# Editing an antibody Fv against bacterial acylphosphatase

Target acylphosphatase: MNKRLKITIEGEVQGVSFRYYAKAEADSLGLQGYIKNLPDGSVYVEVEGSDNALSKFVTWCHDGPKHAQVREINVDSVSELKGFKEFEIQFQ

Starting heavy and light chains, each numbered sequentially: VH: QVQLVQSGAEVKKPGASVKVSCKASGYDFTYNPLNWMRQAPGQGLEWMGWIVLQKGNTKYADKFQGRVTFTLDTSISTAYMELSRLRSDDTAVYYCARFRFQAEGATSYWGQGTLVTVSS VL: DVVMTQSPLSLPVTLGQPASISCRSSQSLRPSNGSSYLHWYLQKPGQSPQLLIYKASNRASGVPDRFSGSGSGTDFTLKISRVEAEDVGVYYCMQSLPFTRTFGQGTKLEIK

Predicted starting complex, target first:
Amino acid sequence: MNKRLKITIEGEVQGVSFRYYAKAEADSLGLQGYIKNLPDGSVYVEVEGSDNALSKFVTWCHDGPKHAQVREINVDSVSELKGFKEFEIQFQ
Amino acid sequence: QVQLVQSGAEVKKPGASVKVSCKASGYDFTYNPLNWMRQAPGQGLEWMGWIVLQKGNTKYADKFQGRVTFTLDTSISTAYMELSRLRSDDTAVYYCARFRFQAEGATSYWGQGTLVTVSS
Amino acid sequence: DVVMTQSPLSLPVTLGQPASISCRSSQSLRPSNGSSYLHWYLQKPGQSPQLLIYKASNRASGVPDRFSGSGSGTDFTLKISRVEAEDVGVYYCMQSLPFTRTFGQGTKLEIK
């Protein structure tokens, strides 16, 4: 059964291509959703898929790309889906 | 709708163990740490550690290392804290809590507390 | 280990007057160019603690705007612009630098 995660990623995570590599990871796992930078310097993700794919994605987020320093992640799990059709990078 | 409901008060003798439960509703232990704290009578809050399932991982505060064990039973959405070799200065109210420090909906969810009394 | 020191430990206040609580950490709670990982809680009599301020200066959901936090690094302040009867309780600061948590000793606020 698919579910939706709302993920907030804190640390040195903006300006390190986090969103680019996160999209590549999400696409390889067959996940849909979006990722954006927040004004407070964090990165926000909504992502939908199977439990297994979501778990792999969250594990990747803990490490992030090579130049990122991830200090904390918050994850909210929601059973209601939004029905995203792709994983996209949002800029606002 | 996140709720954390803890097991009832316990009276123990020195040297025994106690196991406090924390049942969650509206919350998934998989991705976010569940914290344990205690508060001795008339004293401040003391962090004991946390557990998160996603990494199968625990962190214990140094003071409790070797005496405390955190476990999860995801089938019944329940976390447990077991403290062994109890002493009278372990008398306290024990809390489970989830901390959320994110801009959208920052809050914390605490259990109601479980009084553990250790007396001879 | 990070040590958190609050002052005062007891704070009697006249209803409607301002109140101020200080918190100091033994080491910086601000990672390079980031937010300070310092939070304020209120424990009302007979209740579990509730979050007031997160990351030094941000009000938690549902917290009235008479509560404000300030400070960075090692020195932090919680202010209540006008104390109300419902504000009675013990105030705690807490640090949340990865991967530990530490509470201050608490400040008991009471109405004179």
């Amino acid at each position: 059964m698919n579910k939706r995660l709302k993920i907030t990623i804190e640390g040195e995570v903006q300006g390190v291509s986090f969103r680019y590599y996160a999209k590549a990871e999400a696409d390889s796992l067959g996940l849909q959703g979006y990722i954006k930078n927040l004004p407070d310097g964090s990165v926000y993700v909504e992502v939908e898929g199977s439990d297994n794919a979501l778990s792999k994605f969250v594990t990747w987020c803990h490490d992030g790309p090579k130049h990122a320093q991830v200090r904390e992640i918050n994850v909210d799990s929601v059973s209601e889906l939004k029905g995203f059709k792709e994983f996209e990078i949002q800029f606002q | 709708q996140v709720q954390l409901v803890q097991s009832g008060a316990e009276v123990k003798k020195p040297g025994a163990s106690v196991k406090v439960s924390c049942k969650a509703s509206g919350y998934d232990f998989t991705y976010n740490p569940l914290n344990w704290m205690r508060q001795a009578p008339g004293q401040g809050l003391e962090w004991m550690g946390w557990i998160v399932l996603q990494k199968g991982n625990t962190k214990y505060a140094d003071k409790f290392q070797g005496r405390v064990t955190f476990t999860l039973d995801t089938s019944i959405s329940t976390a447990y804290m077991e403290l062994s070799r109890l002493r009278s200065d372990d008398t306290a109210v024990y809390y489970c809590a989830r901390f959320r420090f994110q801009a959208e909906g920052a809050t914390s969810y605490w259990g109601q507390g479980t009084l553990v009394t250790v007396s001879s | 280990d990070v040590v958190m020191t609050q002052s005062p430990l007891s704070l009697p206040v006249t209803l409607g007057q301002p109140a101020s609580i200080s918190c100091r950490s033994s080491q910086s709670l601000r990672p390079s160019n980031g937010s300070s990982y310092l939070h304020w809680y209120l424990q009302k009599p007979g209740q579990s603690p509730q979050l007031l301020i997160y990351k030094a200066s941000n009000r938690a959901s549902g917290v009235p705007d008479r509560f404000s936090g300030s400070g960075s690094g090692t020195d932090f302040t919680l202010k209540i612009s006008r104390v109300e009867a419902e504000d009675v309780g013990v105030y705690y600061c807490m640090q949340s630098l990865p991967f530990t948590r530490t509470f201050g000793q608490g400040t008991k606020l009471e109405i004179k």

The complex structures and the binding effects judged from them are predicted, not measured.

## Heavy R100V and light S32L

Heavy R100 forms a salt bridge with target D76, and light S32 hydrogen-bonds to target E12. Can nonpolar side chains replace them?

The mutant scores far below the parent, the best design so far, which here is the starting one. It cannot be placed reliably on the target, probably because two acidic residues lose polar partners at once.

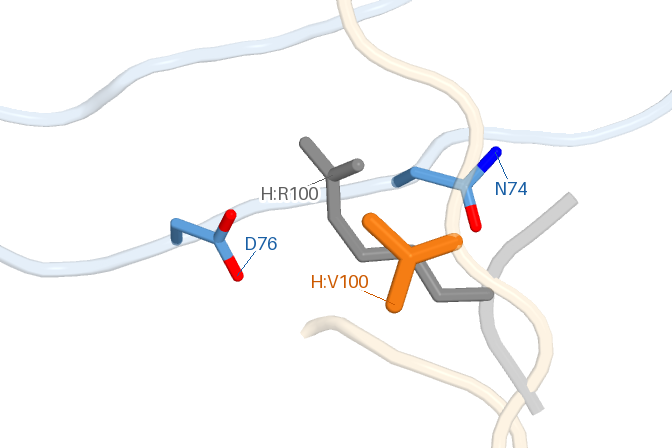
Heavy R100V near target N74 and D76, with the old side chain gray, the new one orange and the target's residues blue. These views use one predicted model apiece and draw its polar contacts as dashes; the discussion ignores those that don't recur across predictions.

## Heavy A103S and light S32N

Heavy A103 has no steady contact, while light S32 bonds to target E12. What do two modest polar edits do?

They score below the parent. Heavy S103 finds no lasting partner, light N32 keeps the E12 bond, and heavy Q54 gains one to target S55. These contacts do not explain the drop.

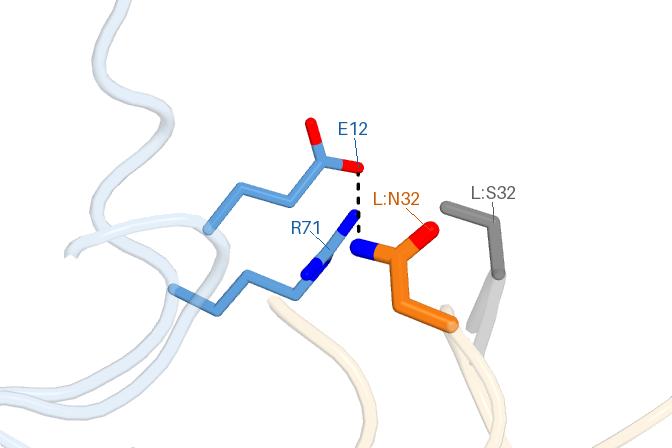
Light S32N beside target E12 and R71.

## Heavy Q54A and Q102T

Heavy Q54 hydrogen-bonds to T59 on the target's helix. Heavy Q102 lies against target T8 and N74 and bonds to E10. Can both be shortened?

This pair falls below the parent, and its position on the target is uncertain. Alanine may offer the helix too little surface, though the two effects are not separated here.

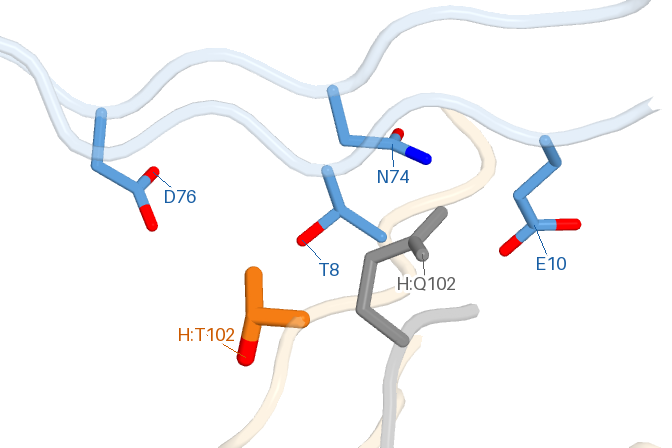
Heavy Q102T among target T8, E10, N74 and D76.

## Heavy Y31F and R98I

Heavy Y31 covers target L5, V58 and V75, while heavy R98 bonds to target N74 and pairs with D76. Are their polar groups dispensable?

Without them, the mutant lands far below the parent, with no dependable model of the complex. Phenylalanine keeps the ring, so the lost charge seems the likelier cause, but the hydroxyl may matter too.

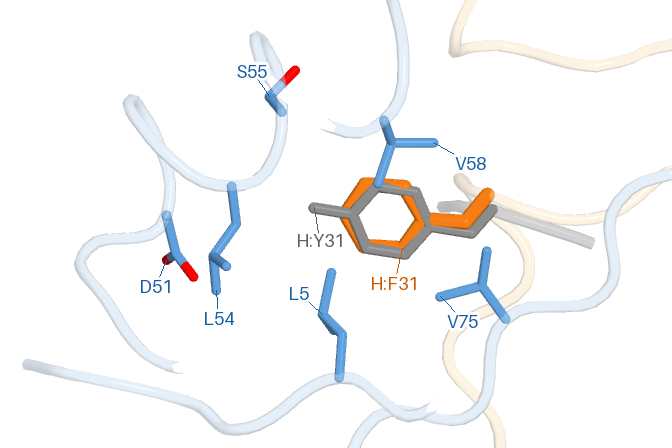
Heavy Y31F near target L5, S55, V58 and V75.

## Light P31K and R101N

Light P31 rests against target R71, and light R101 grazes target E72. What happens when the positive charge moves from position 101 to 31?

The result is far below the parent, and no clear binding arrangement emerges. Lysine may repel R71, while asparagine gives up an attraction to E72.

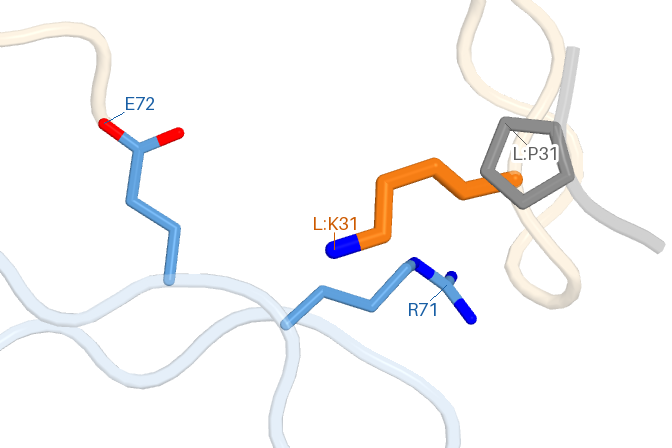
Light P31K, laid onto the parent's pose, near target R71 and E72.

## Light P31G and Y37W

Light P31 touches target R71, and light Y37 hydrogen-bonds to target E10. How do a flexible glycine and a larger ring fare?

They score about level with the parent and are not kept. Light G31 only brushes R71, while W37 spreads over target E10, R71 and E72 without the hydrogen bond. Gains and losses plausibly cancel.

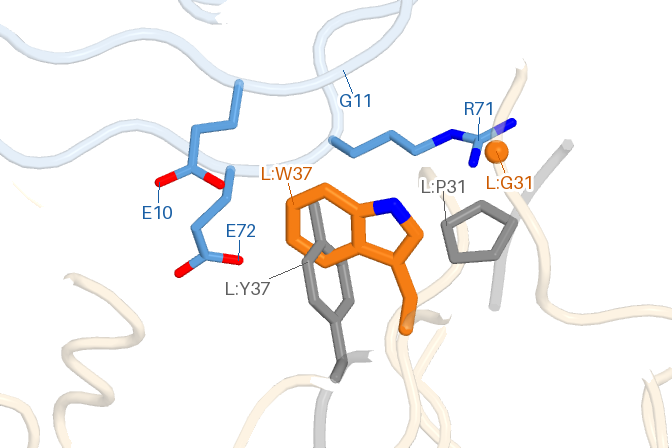
Light Y37W and P31G near target E10, G11, R71 and E72.

## Light P31D and S96R

Light P31 meets target R71, whereas light S96 has no regular partner. What comes of charging both positions?

The mutant scores above the parent and takes its place. Light R96 forms salt bridges with target E10 and E72, and light K55 gains one with D40, although heavy Q102 and light Y37 lose their E10 bonds. Light D31 makes no steady contact here, so arginine pairing with the acidic strands is the likelier source of the gain.

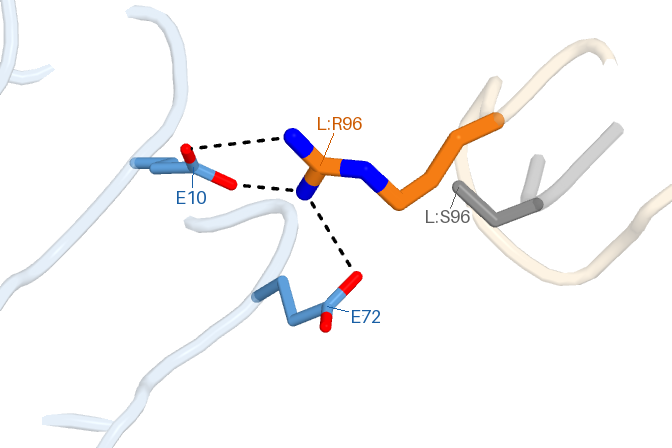
Light S96R with target E10 and E72.

## Heavy Q54V and Q102T

Heavy Q54 now touches target V58 and bonds to T59, while heavy Q102 touches target T8 and bonds to N74. Do short, branched side chains suit these sites?

This pair comes out above the parent and is carried forward. Heavy V54 sits against target T59 and H62, and heavy T102 against N74. The backbones of heavy F101 and A103 gain bonds to target N74 and T8, respectively. Since Q102T also accompanied Q54A, valine probably fits the helix better than alanine, although the parents differ.

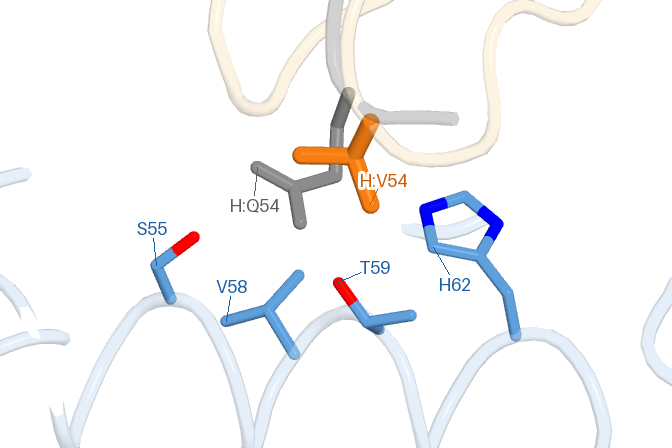
Heavy Q54V beside target S55, V58, T59 and H62.

## Heavy K55L and E104I

Heavy K55 touches target T59 and pairs with D63. Heavy E104 pairs with target K6 but lies near the acidic E46 and D76. What if both become hydrophobic?

The score drops far below the parent's. Heavy L55 reaches target H62, and heavy I104 holds no stable contact. Losing both salt bridges apparently outweighs any relief from repulsion.

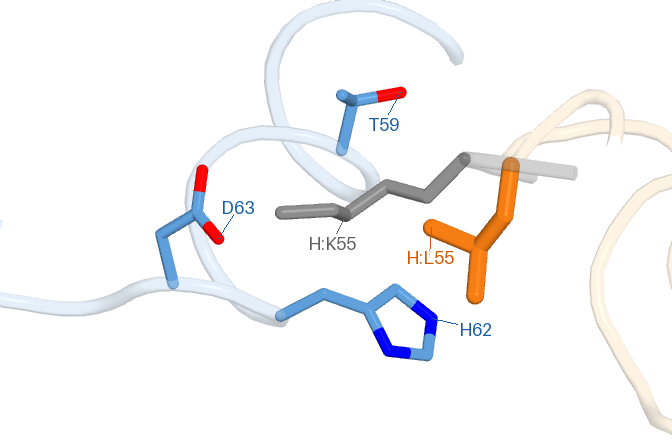
Heavy K55L near target T59, H62 and D63.

## Heavy N32R and K55Q

Heavy N32 lies against target V75 and hydrogen-bonds to its backbone, while heavy K55 pairs with target D63. Can arginine and glutamine take over?

Together they score far below the parent, leaving the complex poorly defined. Arginine may be too long for that close backbone contact, and glutamine cannot form the salt bridge.

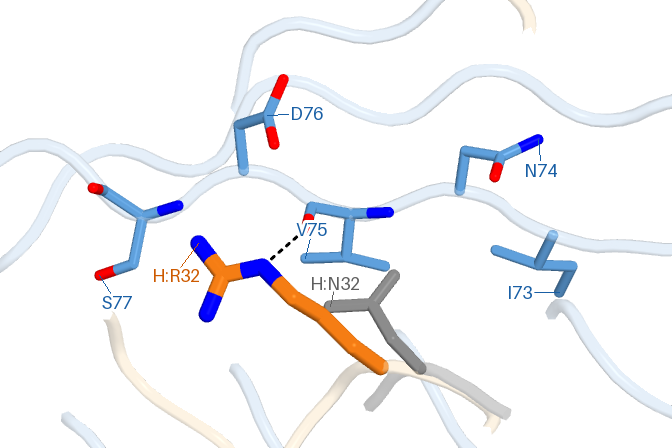
Heavy N32R alongside target I73 through S77.

## Heavy P33Y and light S35N

Heavy P33 scarcely reaches target I73, and light S35 bonds to the backbone of D40 in a target loop. Is there room for larger residues?

Scoring above the parent, this mutant becomes the new one. Heavy Y33 contacts target H62 and E72, light N35 keeps the D40 bond, and light N33 gains a bond to the backbone of target G11. Some polar contacts with target R71 disappear. The tyrosine may help by filling space between helix and strand, though neither edit is tested alone.

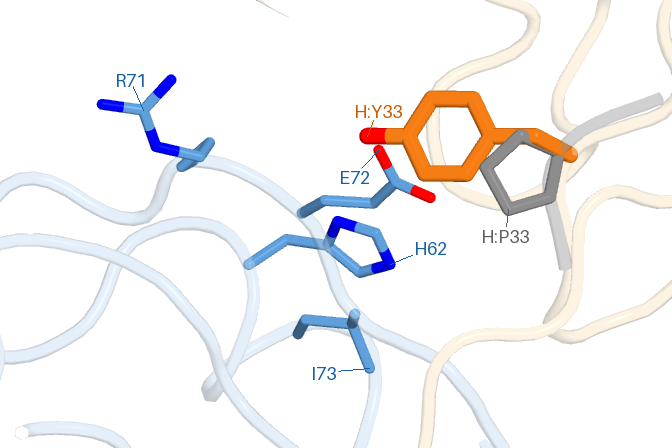
Heavy P33Y with target H62, R71, E72 and I73.

## Heavy Y31E and F101Y

Heavy Y31 nestles among target L5, S55, V58 and V75, and heavy F101 bonds through its backbone to target N74. What do an acid and an added hydroxyl change?

They put the mutant far below the parent. Heavy E31 retains only V75, and heavy Y101 trades the backbone bond for faint contacts. A carboxylate is probably a poor match for the largely hydrophobic patch.

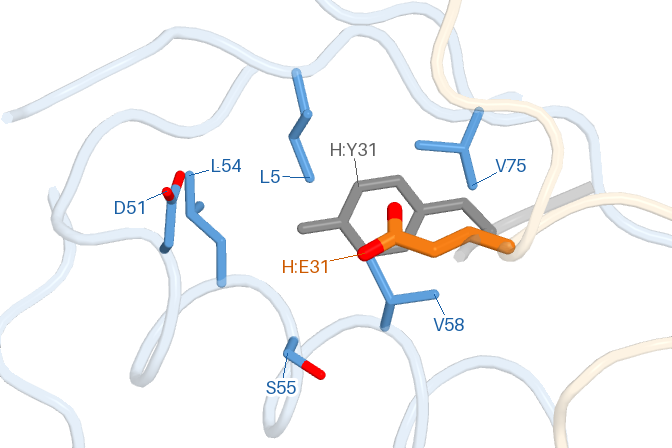
Heavy Y31E near target L5, S55, V58 and V75.

## Heavy F101N and light K55H

Heavy F101 has its backbone bond to target N74, while light K55 bridges target E10 and D40. Will asparagine and histidine serve?

The mutant ends up below the parent. Heavy N101 preserves the backbone bond, but light H55 makes only a hydrogen bond to E10. Histidine is mostly neutral, so weaker charge pairing is a plausible cause.

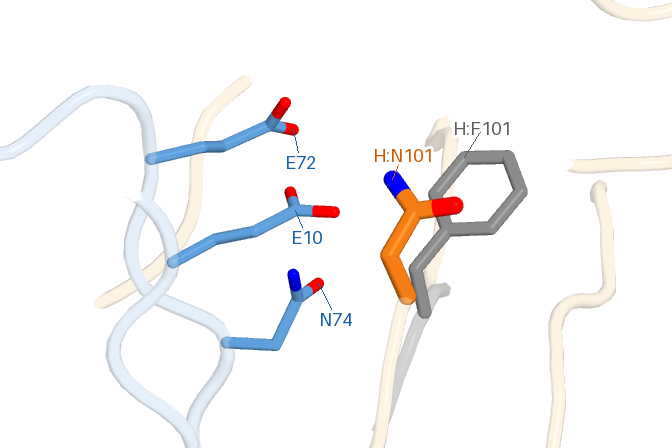
Heavy F101N beside target E10, E72 and N74.

## Light N33H and R96H

Light N33 bonds to the backbone of target G11 and touches G41. Light R96 pairs with target E10 and E72. How does histidine do at both sites?

The pair scores below the parent. Light H33 leans on target D40 and G41 without the G11 bond. Light H96 hydrogen-bonds to E72 and, through its backbone, to R71, which probably cannot make up for the salt bridges.

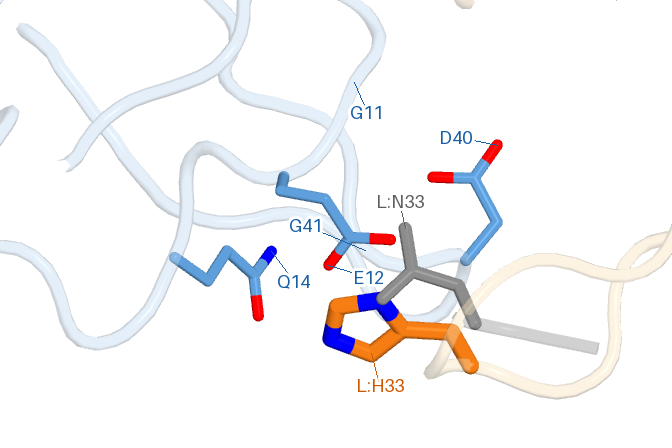
Light N33H near target G11, E12, D40 and G41.

## Heavy F101L and light Y37L

Heavy F101 holds target N74 by a backbone bond, and light Y37 now rests against target R71. Must they be aromatic?

With leucines, the score is below the parent's. Both contacts survive, and heavy A103 loses target Y44 while new contacts form at the helix. This mixed picture offers no clear explanation.

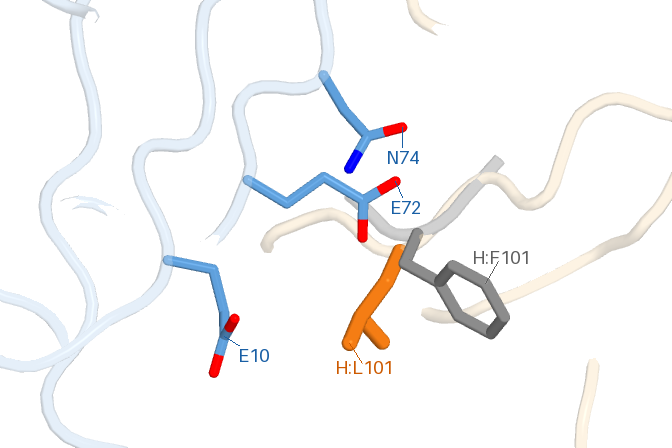
Heavy F101L with target E10, E72 and N74.

## Heavy A103W and light R101N

Heavy A103 touches target Y44 and bonds through its backbone to T8. Light R101 now forms a salt bridge with target E72. What follows from adding bulk and removing charge?

This mutant falls far below the parent. Heavy W103 contacts target L38 and Y44 but lacks the T8 bond, heavy F101 loses its N74 bond, and light N101 has no steady partner. Tryptophan may displace its loop, and the lost salt bridge may add to the cost.

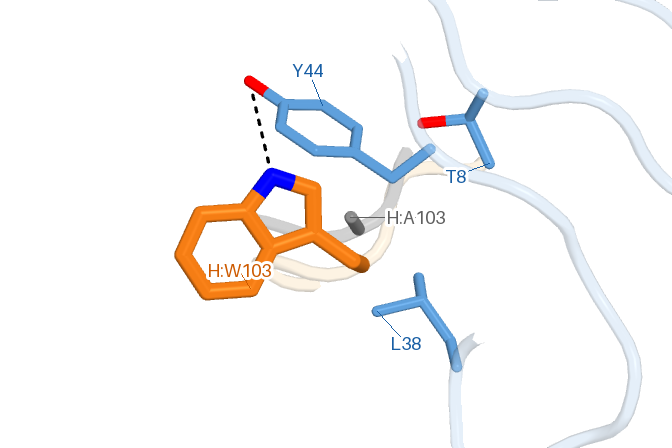
Heavy A103W near target T8, L38 and Y44.

## The resulting design

The best design carries heavy P33Y, Q54V and Q102T with light P31D, S35N and S96R. It scores far above the start, and its interface is predicted with confidence.

Its sequences: VH: QVQLVQSGAEVKKPGASVKVSCKASGYDFTYNYLNWMRQAPGQGLEWMGWIVLVKGNTKYADKFQGRVTFTLDTSISTAYMELSRLRSDDTAVYYCARFRFTAEGATSYWGQGTLVTVSS VL: DVVMTQSPLSLPVTLGQPASISCRSSQSLRDSNGNSYLHWYLQKPGQSPQLLIYKASNRASGVPDRFSGSGSGTDFTLKISRVEAEDVGVYYCMQRLPFTRTFGQGTKLEIK

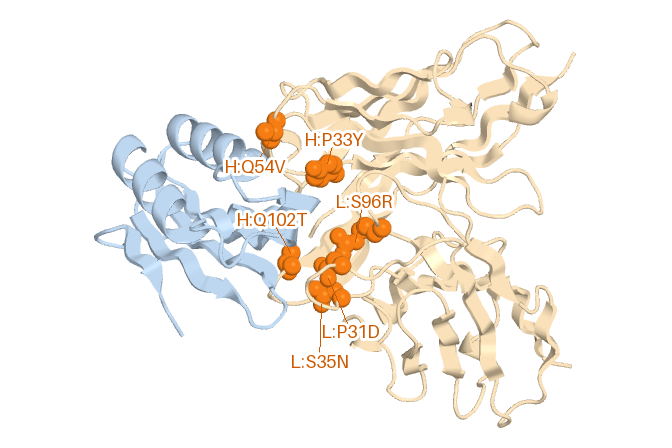
The whole final complex, with the target pale blue, the binder pale orange and side chains that differ from the start as orange spheres.

## What this target wants from a binder

The predictions favor positive side chains facing the target's acids: heavy R98 and R100 at D76, heavy K55 at D63, light K55 at E10 and D40, light R96 at E10 and E72, and light R101 at E72. Every mutant that removes one scores below its parent, though always alongside another edit.

Around the target's helix, they favor aromatic rings at heavy 31 and 33 and a compact hydrophobic residue at heavy 54. Light Y37 and P98 supply rings against target R71. Asparagines at heavy 32, light 33 and light 35 bond to the target's backbone, while the backbones of heavy F101 and a small A103 hold target N74 and T8.

The predictions argue against neutralizing the salt bridges, putting an acid against target L5, V58 and V75, or crowding heavy 32 and 103 with large side chains.